# Side-chain replacements in a minibinder against a bacterial DUF86 domain-containing protein

Target, a bacterial DUF86 domain-containing protein: MDDRIKDHLKHLNKYYLLLLESRKIPYTEFADSLLYQGSTERFLQLAIESCINIGNRLISLFQFMKPVTTPETYADIFKELGRLGVVDHDFKQRLIKMARFRNRLVHLYWDIDQESIYGFLQDNLNDFKLFQEAVVEFLRKNKLSPED

Starting minibinder, 93 residues: DEDFDDFFSDETREEFIDAMDIAAFAFAMKKRKAAAARGDDDDDDDDDDDFFDDEEIEELFELFLEIAEEEGLGDFTERQLRELFERFVAAVR

Structure prediction before any mutation:
């Protein structure tokens, strides 16, 4: 497996596991703790960025099948992963929404309330695990996975 | 107090902040789990609005050291990491 993708998958899994712990916190405790809110927001940002970095690396490795057009947005990265066959249409759409959600988290002038972050914890975390699996399977099928 | 991080790249500063964030989160979750295991409410008056007492700060530092190695701070000595940690704690206390 490509060393950069391996490192990003390791980071993605780390933040995914931290987010699973944060999901266990009841909403009332979450809403009353700047520590839990701040940590969860950061872990979420970093998990999504790991997905973006994996996507960029995959595009770099496989873009020879199309004229060179560099994605301009994070959402464009996931559109290209759909075109490459890494993810299906429905999953691509969820990942595009995730990239847009990450953009809102990074721009401090947008007021993302704690309910939105907590909702993401409850409803969307499995997508990080599904993305890891889709990446590993795509690389295995395209003979970039190292043999055991 | 002003530009102590001028020698650090933006990436190194972010790595430190992320390691501290993971450590503080993990320690807070450990405290939450320990309180639940006792089954007793924390009806003591010592629950001020502060984050951690002195004994907890030392436990936090030990956890921070474990995380720092994996977060890209492995080139720093334990003494350097303690100095950075103590400045961070002083800034938020």
């Amino acid at each position: 497996m490509d060393d950069r993708i391996k490192d990003h998958l390791k980071h993605l899994n780390k933040y995914y596991l931290l987010l699973l712990e944060s999901r266990k916190i009841p909403y009332t405790e979450f809403a009353d703790s700047l520590l839990y809110q701040g940590s969860t927001e950061r872990f979420l940002q970093l998990a999504i960025e790991s997905c973006i970095n994996i996507g960029n690396r995959l595009i770099s490795l496989f873009q020879f099948m199309k004229p060179v057009t560099t994605p301009e947005t994070y959402a464009d990265i996931f559109k290209e992963l759909g075109r490459l066959g890494v993810v299906d249409h429905d999953f691509k759409q969820r990942l595009i929404k995730m990239a847009r959600f990450r953009n809102r988290l990074v721009h401090l002038y947008w007021d993302i309330d704690q309910e939105s972050i907590y909702g993401f914890l409850q409803d969307n975390l499995n997508d990080f695990k599904l993305f890891q699996e889709a990446v590993v399977e795509f690389l295995r099928k395209n003979k970039l996975s190292p043999e055991d | 107090d002003e530009d102590f991080d001028d020698f650090f790249s933006d990436e190194t500063r972010e790595e430190f902040i992320d390691a501290m964030d993971i450590a503080a989160f993990a320690f807070a979750m450990k405290k939450r789990k320990a309180a639940a295991a006792r089954g007793d409410d924390d009806d003591d008056d010592d629950d001020d609005d502060d984050f951690f007492d002195d004994e907890e700060i030392e436990e936090l530092f030990e956890l921070f050291l474990e995380i720092a190695e994996e977060e890209g701070l492995g080139d720093f000595t334990e003494r350097q990491l303690r100095e950075l940690f103590e400045r961070f704690v002083a800034a938020v206390r």

The target site was largely helical, with a hydrophobic surface (Leu18, Ile25, Tyr36 and Phe43) bordered by charged residues (Lys14, Glu21, Glu29 and Arg42). The binder's first helix lay across it, centred on binder Phe25. All structures and binding effects were computed, and none was measured experimentally. Each design was derived from and compared with the best so far, termed the working design.

## Flanking salt bridges and the first helix

Changing aspartate 18 to alanine and glutamate 71 to leucine was predicted to lower binding. Binder Asp18 had formed a salt bridge with target Arg42, while binder Glu71 had paired with target Lys14 and hydrogen-bonded to target Tyr15. Nonpolar side chains can make neither interaction, which may explain the decline, although no reliable complex was obtained. The starting design was retained.

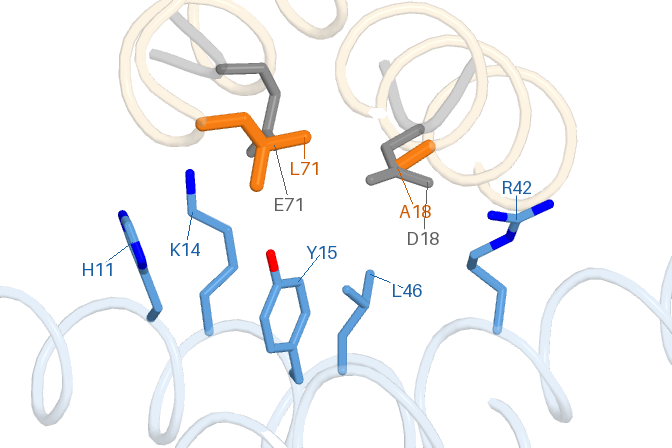
Aspartate 18 to alanine and glutamate 71 to leucine near target Lys14, Tyr15 and Arg42, with old side chains gray, new ones orange and target residues blue. The close-ups each come from a single predicted structure, whose polar contacts are dashed; a bond that most other predictions lack is treated as absent in the text.

Introduced together, alanine 24 to asparagine and methionine 29 to phenylalanine compromised the predicted affinity and were discarded. Binder Ala24 had grazed target Leu35, and binder Met29 had rested against target Ile25 and Tyr36. The variant could not be placed with certainty, but a polar amide beside leucine, or a rigid ring in place of a flexible chain, may have fitted poorly.

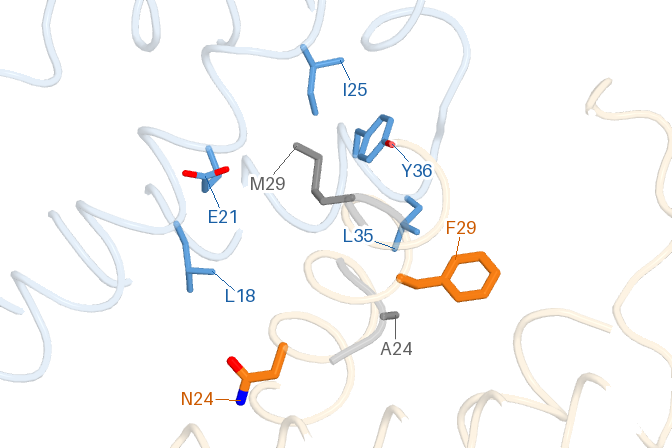
Alanine 24 to asparagine and methionine 29 to phenylalanine, overlaid on the earlier pose, with target Ile25, Leu35 and Tyr36.

Given aspartate 21 to tyrosine and isoleucine 22 to glutamate, modelled binding rose sharply. Binder Asp21 had hydrogen-bonded to target Ser39, whereas the tyrosine lay over target Gly38, Ser39 and Arg42, where the small glycine and serine plausibly left room for a ring. Binder position 22 exchanged hydrophobic contacts with target Leu18 and Phe43 for a salt bridge to target Lys14. Binder Ala24 and Phe52 also settled against target Leu35, and binder Met29 against target Glu21. The two replacements, whose contributions were not separated, entered the working design.

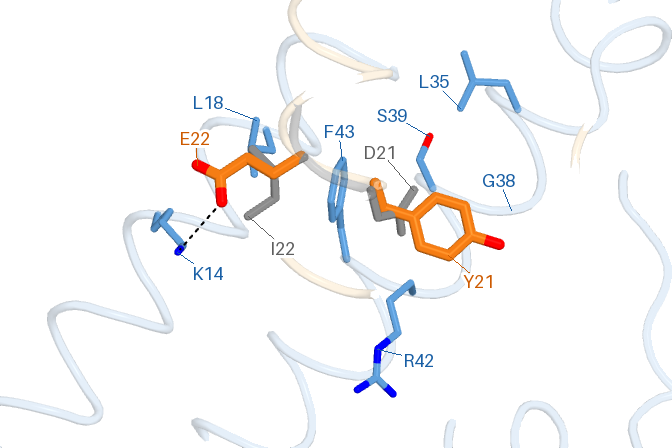
Aspartate 21 to tyrosine and isoleucine 22 to glutamate, with target Lys14, Leu18, Gly38, Ser39, Arg42 and Phe43.

## The surface around target Tyr36

Aspartate 49 to alanine with aspartate 50 to alanine was a predicted winner for binding, and both were kept. Neither aspartate had engaged the target consistently. Binder Ala50, in a loop, now leaned on target Tyr36 and binder Ala49 brushed the same ring, although binder Met29 lost contact with it. Removing carboxylates from this very acidic binder segment may have eased its approach to an aromatic surface.

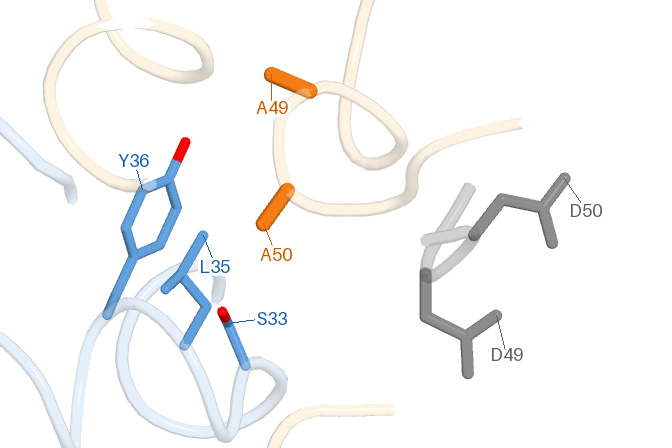
Aspartates 49 and 50 to alanine, with the earlier binder overlaid on the new pose, beside target Ser33, Leu35 and Tyr36.

Introducing phenylalanine 25 to tyrosine, alanine 49 to methionine and glutamate 71 to threonine greatly lowered computed binding. Binder Phe25 had been surrounded by target Leu18, Glu21, Ser22, Ile25, Tyr36, Ser39 and Phe43, where an added hydroxyl could be costly to bury. Methionine might also have crowded target Tyr36, and threonine could not preserve the salt bridge to target Lys14. No dependable structure emerged to distinguish these possibilities, and all three replacements were dropped.

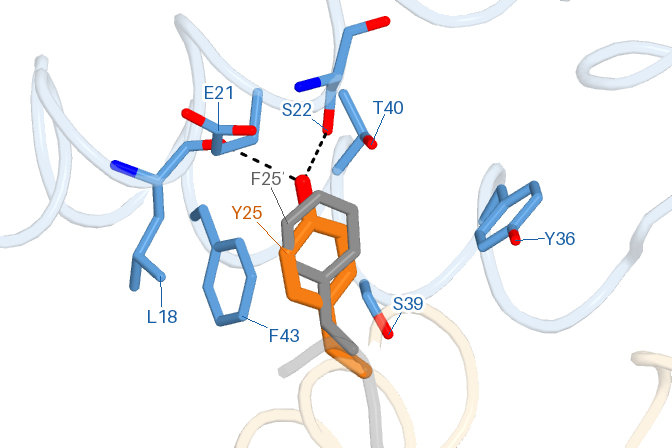
Phenylalanine 25 to tyrosine among target Leu18, Ser22, Tyr36, Ser39 and Phe43.

Placed in the binder, phenylalanine 25 to valine and alanine 50 to glycine gave a weaker predicted affinity and were not kept. Of the target residues around the former ring, valine reached only Phe43. Glycine lost the contact with target Tyr36, and binder Glu22 no longer packed against target Lys14. Both smaller residues probably left useful surface uncovered.

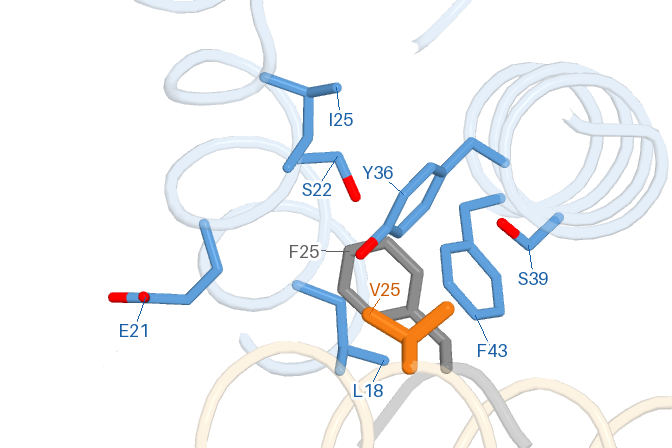
Phenylalanine 25 to valine, with target Leu18, Ile25, Tyr36 and Phe43.

## The edge near target Glu29

With alanine 24 to valine and arginine 32 to isoleucine, predicted binding dropped steeply, and the working design stood. Binder Ala24 had sat against target Leu35, perhaps too closely to admit a branched side chain. Isoleucine also removed the charge through which binder Arg32 had paired with target Glu29. The bound arrangement was unresolved, so both explanations remained tentative.

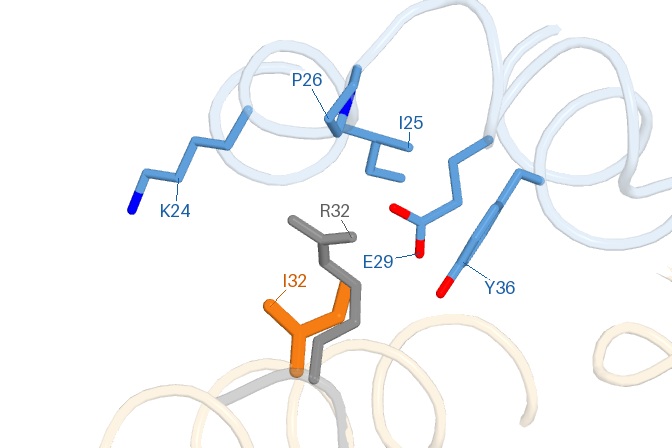
Arginine 32 to isoleucine, overlaid on the earlier pose, with target Ile25, Glu29 and Tyr36.

Phenylalanine 4 to isoleucine, aspartate 46 to leucine and arginine 93 to glutamine together counted as a win for modelled binding and were carried forward. Binder position 4 had no persistent target contact before or after, the leucine just reached target Glu29, and the glutamine gave up a marginal contact with target Leu34. Binder Glu22 gained a hydrogen bond to target Tyr15 and contact with target Phe43, while binder Glu71 lost its salt bridge. Removing an acid near target Glu29 may have helped, but binder Asp47 now approached that same charge, so the contacts did not clearly explain the gain.

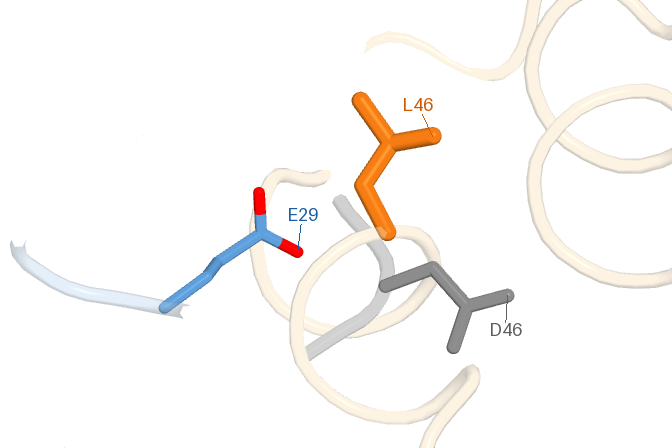
Aspartate 46 to leucine beside target Glu29.

## The central helix face and the binder's C-terminus

Introducing glutamate 22 to aspartate and valine 92 to lysine was predicted to lower binding severely, and neither was retained. Binder Glu22 had engaged target Lys14, Tyr15 and Phe43, and binder Val92 had covered target Leu35. The variant bound in a different pose, with its Asp22 against target Thr73 and its Lys92 grazing target Leu108. A shorter acid, a charge beside a hydrophobic residue, or both may have disfavored the original arrangement.

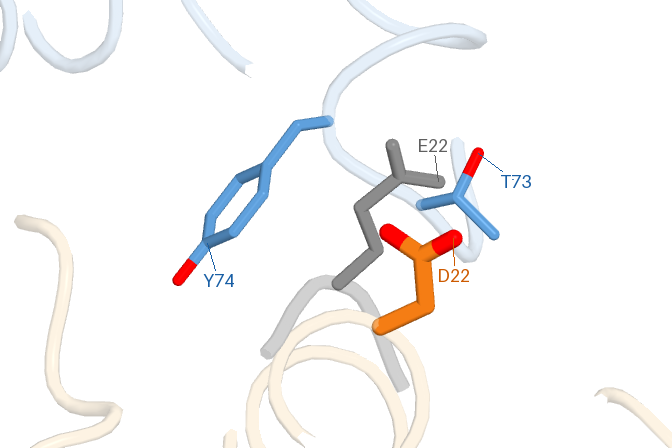
Glutamate 22 to aspartate, with the earlier binder overlaid on the new pose, near target Thr73 and Tyr74.

Made together, tyrosine 21 to aspartate and lysine 33 to methionine strongly compromised the expected affinity and were rejected. Binder Tyr21 had covered target Leu35, Gly38 and Ser39, and binder Lys33 had formed a salt bridge with target Glu21. No well-defined complex was found. The result was consistent with a useful role for the ring, though the lost charge may also have contributed.

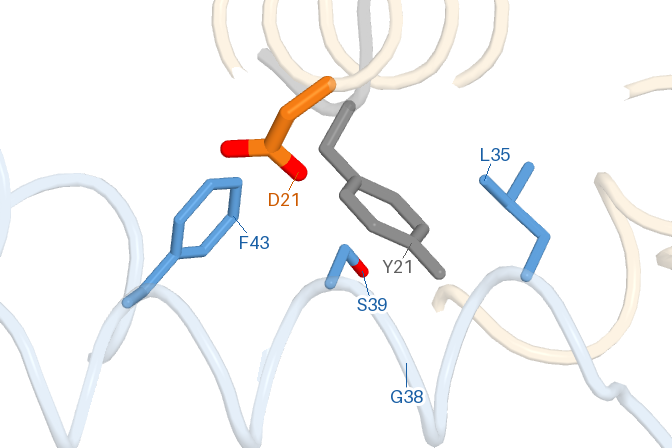
Tyrosine 21 to aspartate, overlaid on the earlier pose, with target Leu35, Gly38, Ser39 and Phe43.

Computed binding, given glutamate 14 to phenylalanine and glutamate 22 to proline, fell far below that of the working design. Binder position 14 lost only a glancing contact with target Arg42. Proline touched target Leu18 and Phe43 but lacked the polar bonds to target Lys14 and Tyr15, and, having no backbone amide hydrogen, may have distorted the helix. Binder Asp18 and Ala50 also lost packing contacts, which gains by binder Arg32 and Phe51 apparently did not offset. Neither replacement was kept.

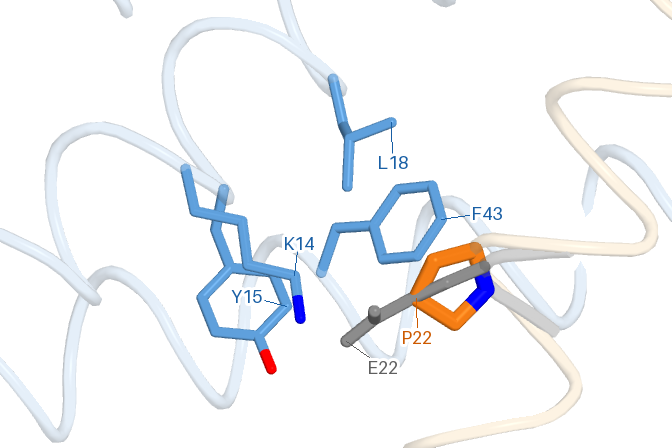
Glutamate 22 to proline, with target Lys14, Tyr15, Leu18 and Phe43.

Alanine 36 to arginine with valine 92 to isoleucine was about neutral for predicted binding and was not adopted. Binder position 36 made no lasting target contact in either form, and isoleucine covered target Leu35 as valine had, in keeping with their similar chemistry. Binder Met29 regained target Tyr36, while binder Lys33 lost its salt bridge.

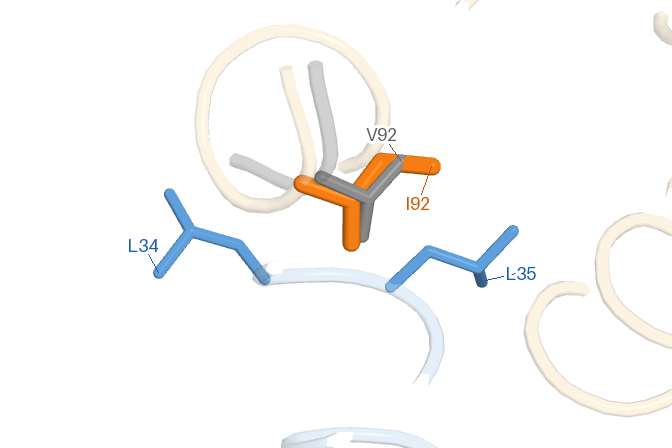
Valine 92 to isoleucine beside target Leu34 and Leu35.

## The margins near target Arg42 and Leu18

Changing glutamate 14 to leucine and leucine 46 to glutamate lowered modelled binding, leaving the working design unchanged. These positions lost faint contacts with target Arg42 and Glu29, respectively. The cost may have been indirect: binder Glu22 disengaged from target Tyr15 and Phe43, and binder Lys33 from target Glu21, although binder Phe51 gained contact with target Leu35 and Tyr36.

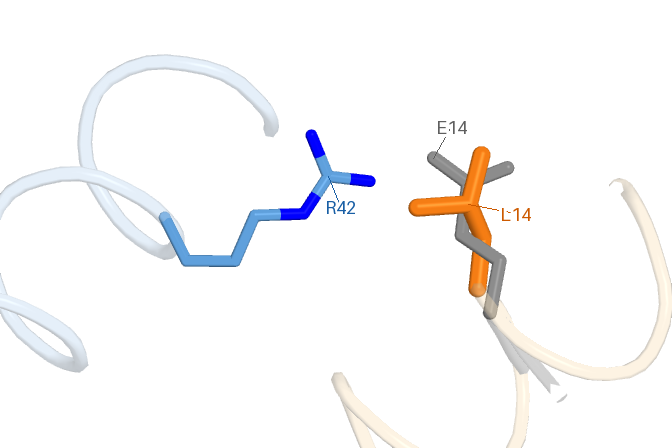
Glutamate 14 to leucine, with target Arg42.

Introduced alone, alanine 26 to arginine improved the predicted affinity and was kept. The alanine had made no stable target contact, whereas arginine lay against target Leu18, suggesting that its long aliphatic stem extended the hydrophobic interface. Binder Glu22 also reached target Leu18 while losing its hydrogen bond to target Tyr15, and binder Glu71 recovered its salt bridge with target Lys14.

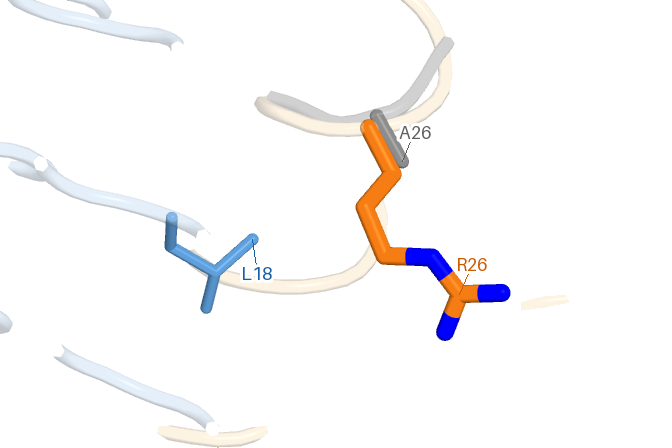
Alanine 26 to arginine beside target Leu18.

Given glutamate 14 to aspartate and glutamate 78 to arginine, predicted binding stayed roughly level, and neither was adopted. The shorter acid lost only a slight contact with target Arg42, and binder position 78 had no consistent partner with either charge. Both positions appeared peripheral.

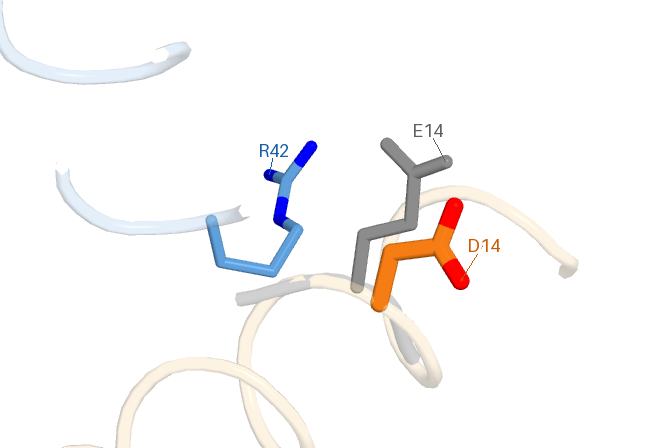
Glutamate 14 to aspartate, with target Arg42.

## The whole interface

The best design overall: DEDIDDFFSDETREEFIDAMYEAAFRFAMKKRKAAAARGDDDDDDLDDAAFFDDEEIEELFELFLEIAEEEGLGDFTERQLRELFERFVAAVQ

This binder carried Ile4, Tyr21, Glu22, Arg26, Leu46, Ala49, Ala50 and Gln93. It was predicted to bind far better than the starting design, and its interface was modelled with confidence.

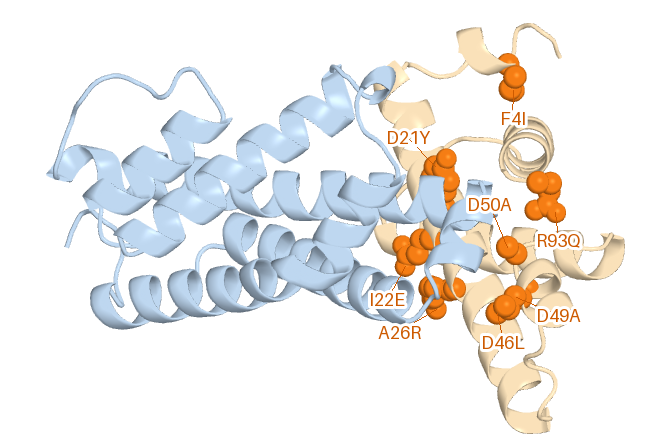
The final complex, with the target pale blue, the binder pale orange and side chains that differ from the start as orange spheres.

The predictions favored an aromatic centre on the binder's first helix, with phenylalanine at 25 among target Leu18, Tyr36 and Phe43, and tyrosine at 21 over target Gly38 and Ser39. Nonpolar contacts surrounded it: binder Ala24, Phe52 and valine or isoleucine at 92 met target Leu35, binder Ala28 and Ala50 met target Tyr36, and binder Met29 met target Ile25. Binder Arg26, the only replacement tested alone, added a long side chain against target Leu18.

At the rim, the predictions favored complementary charges, with binder Asp18 facing target Arg42, binder Glu22 and Glu71 facing target Lys14, and binder Arg32 and Lys33 facing target Glu29 and Glu21, respectively. They disfavored designs that replaced these charged residues with neutral ones, shrank or hydroxylated binder Phe25, enlarged binder Ala24, or placed aspartate or proline at binder position 22, an acid at 46 or lysine at 92. Each of these cautions rested on combined replacements and was therefore an inference.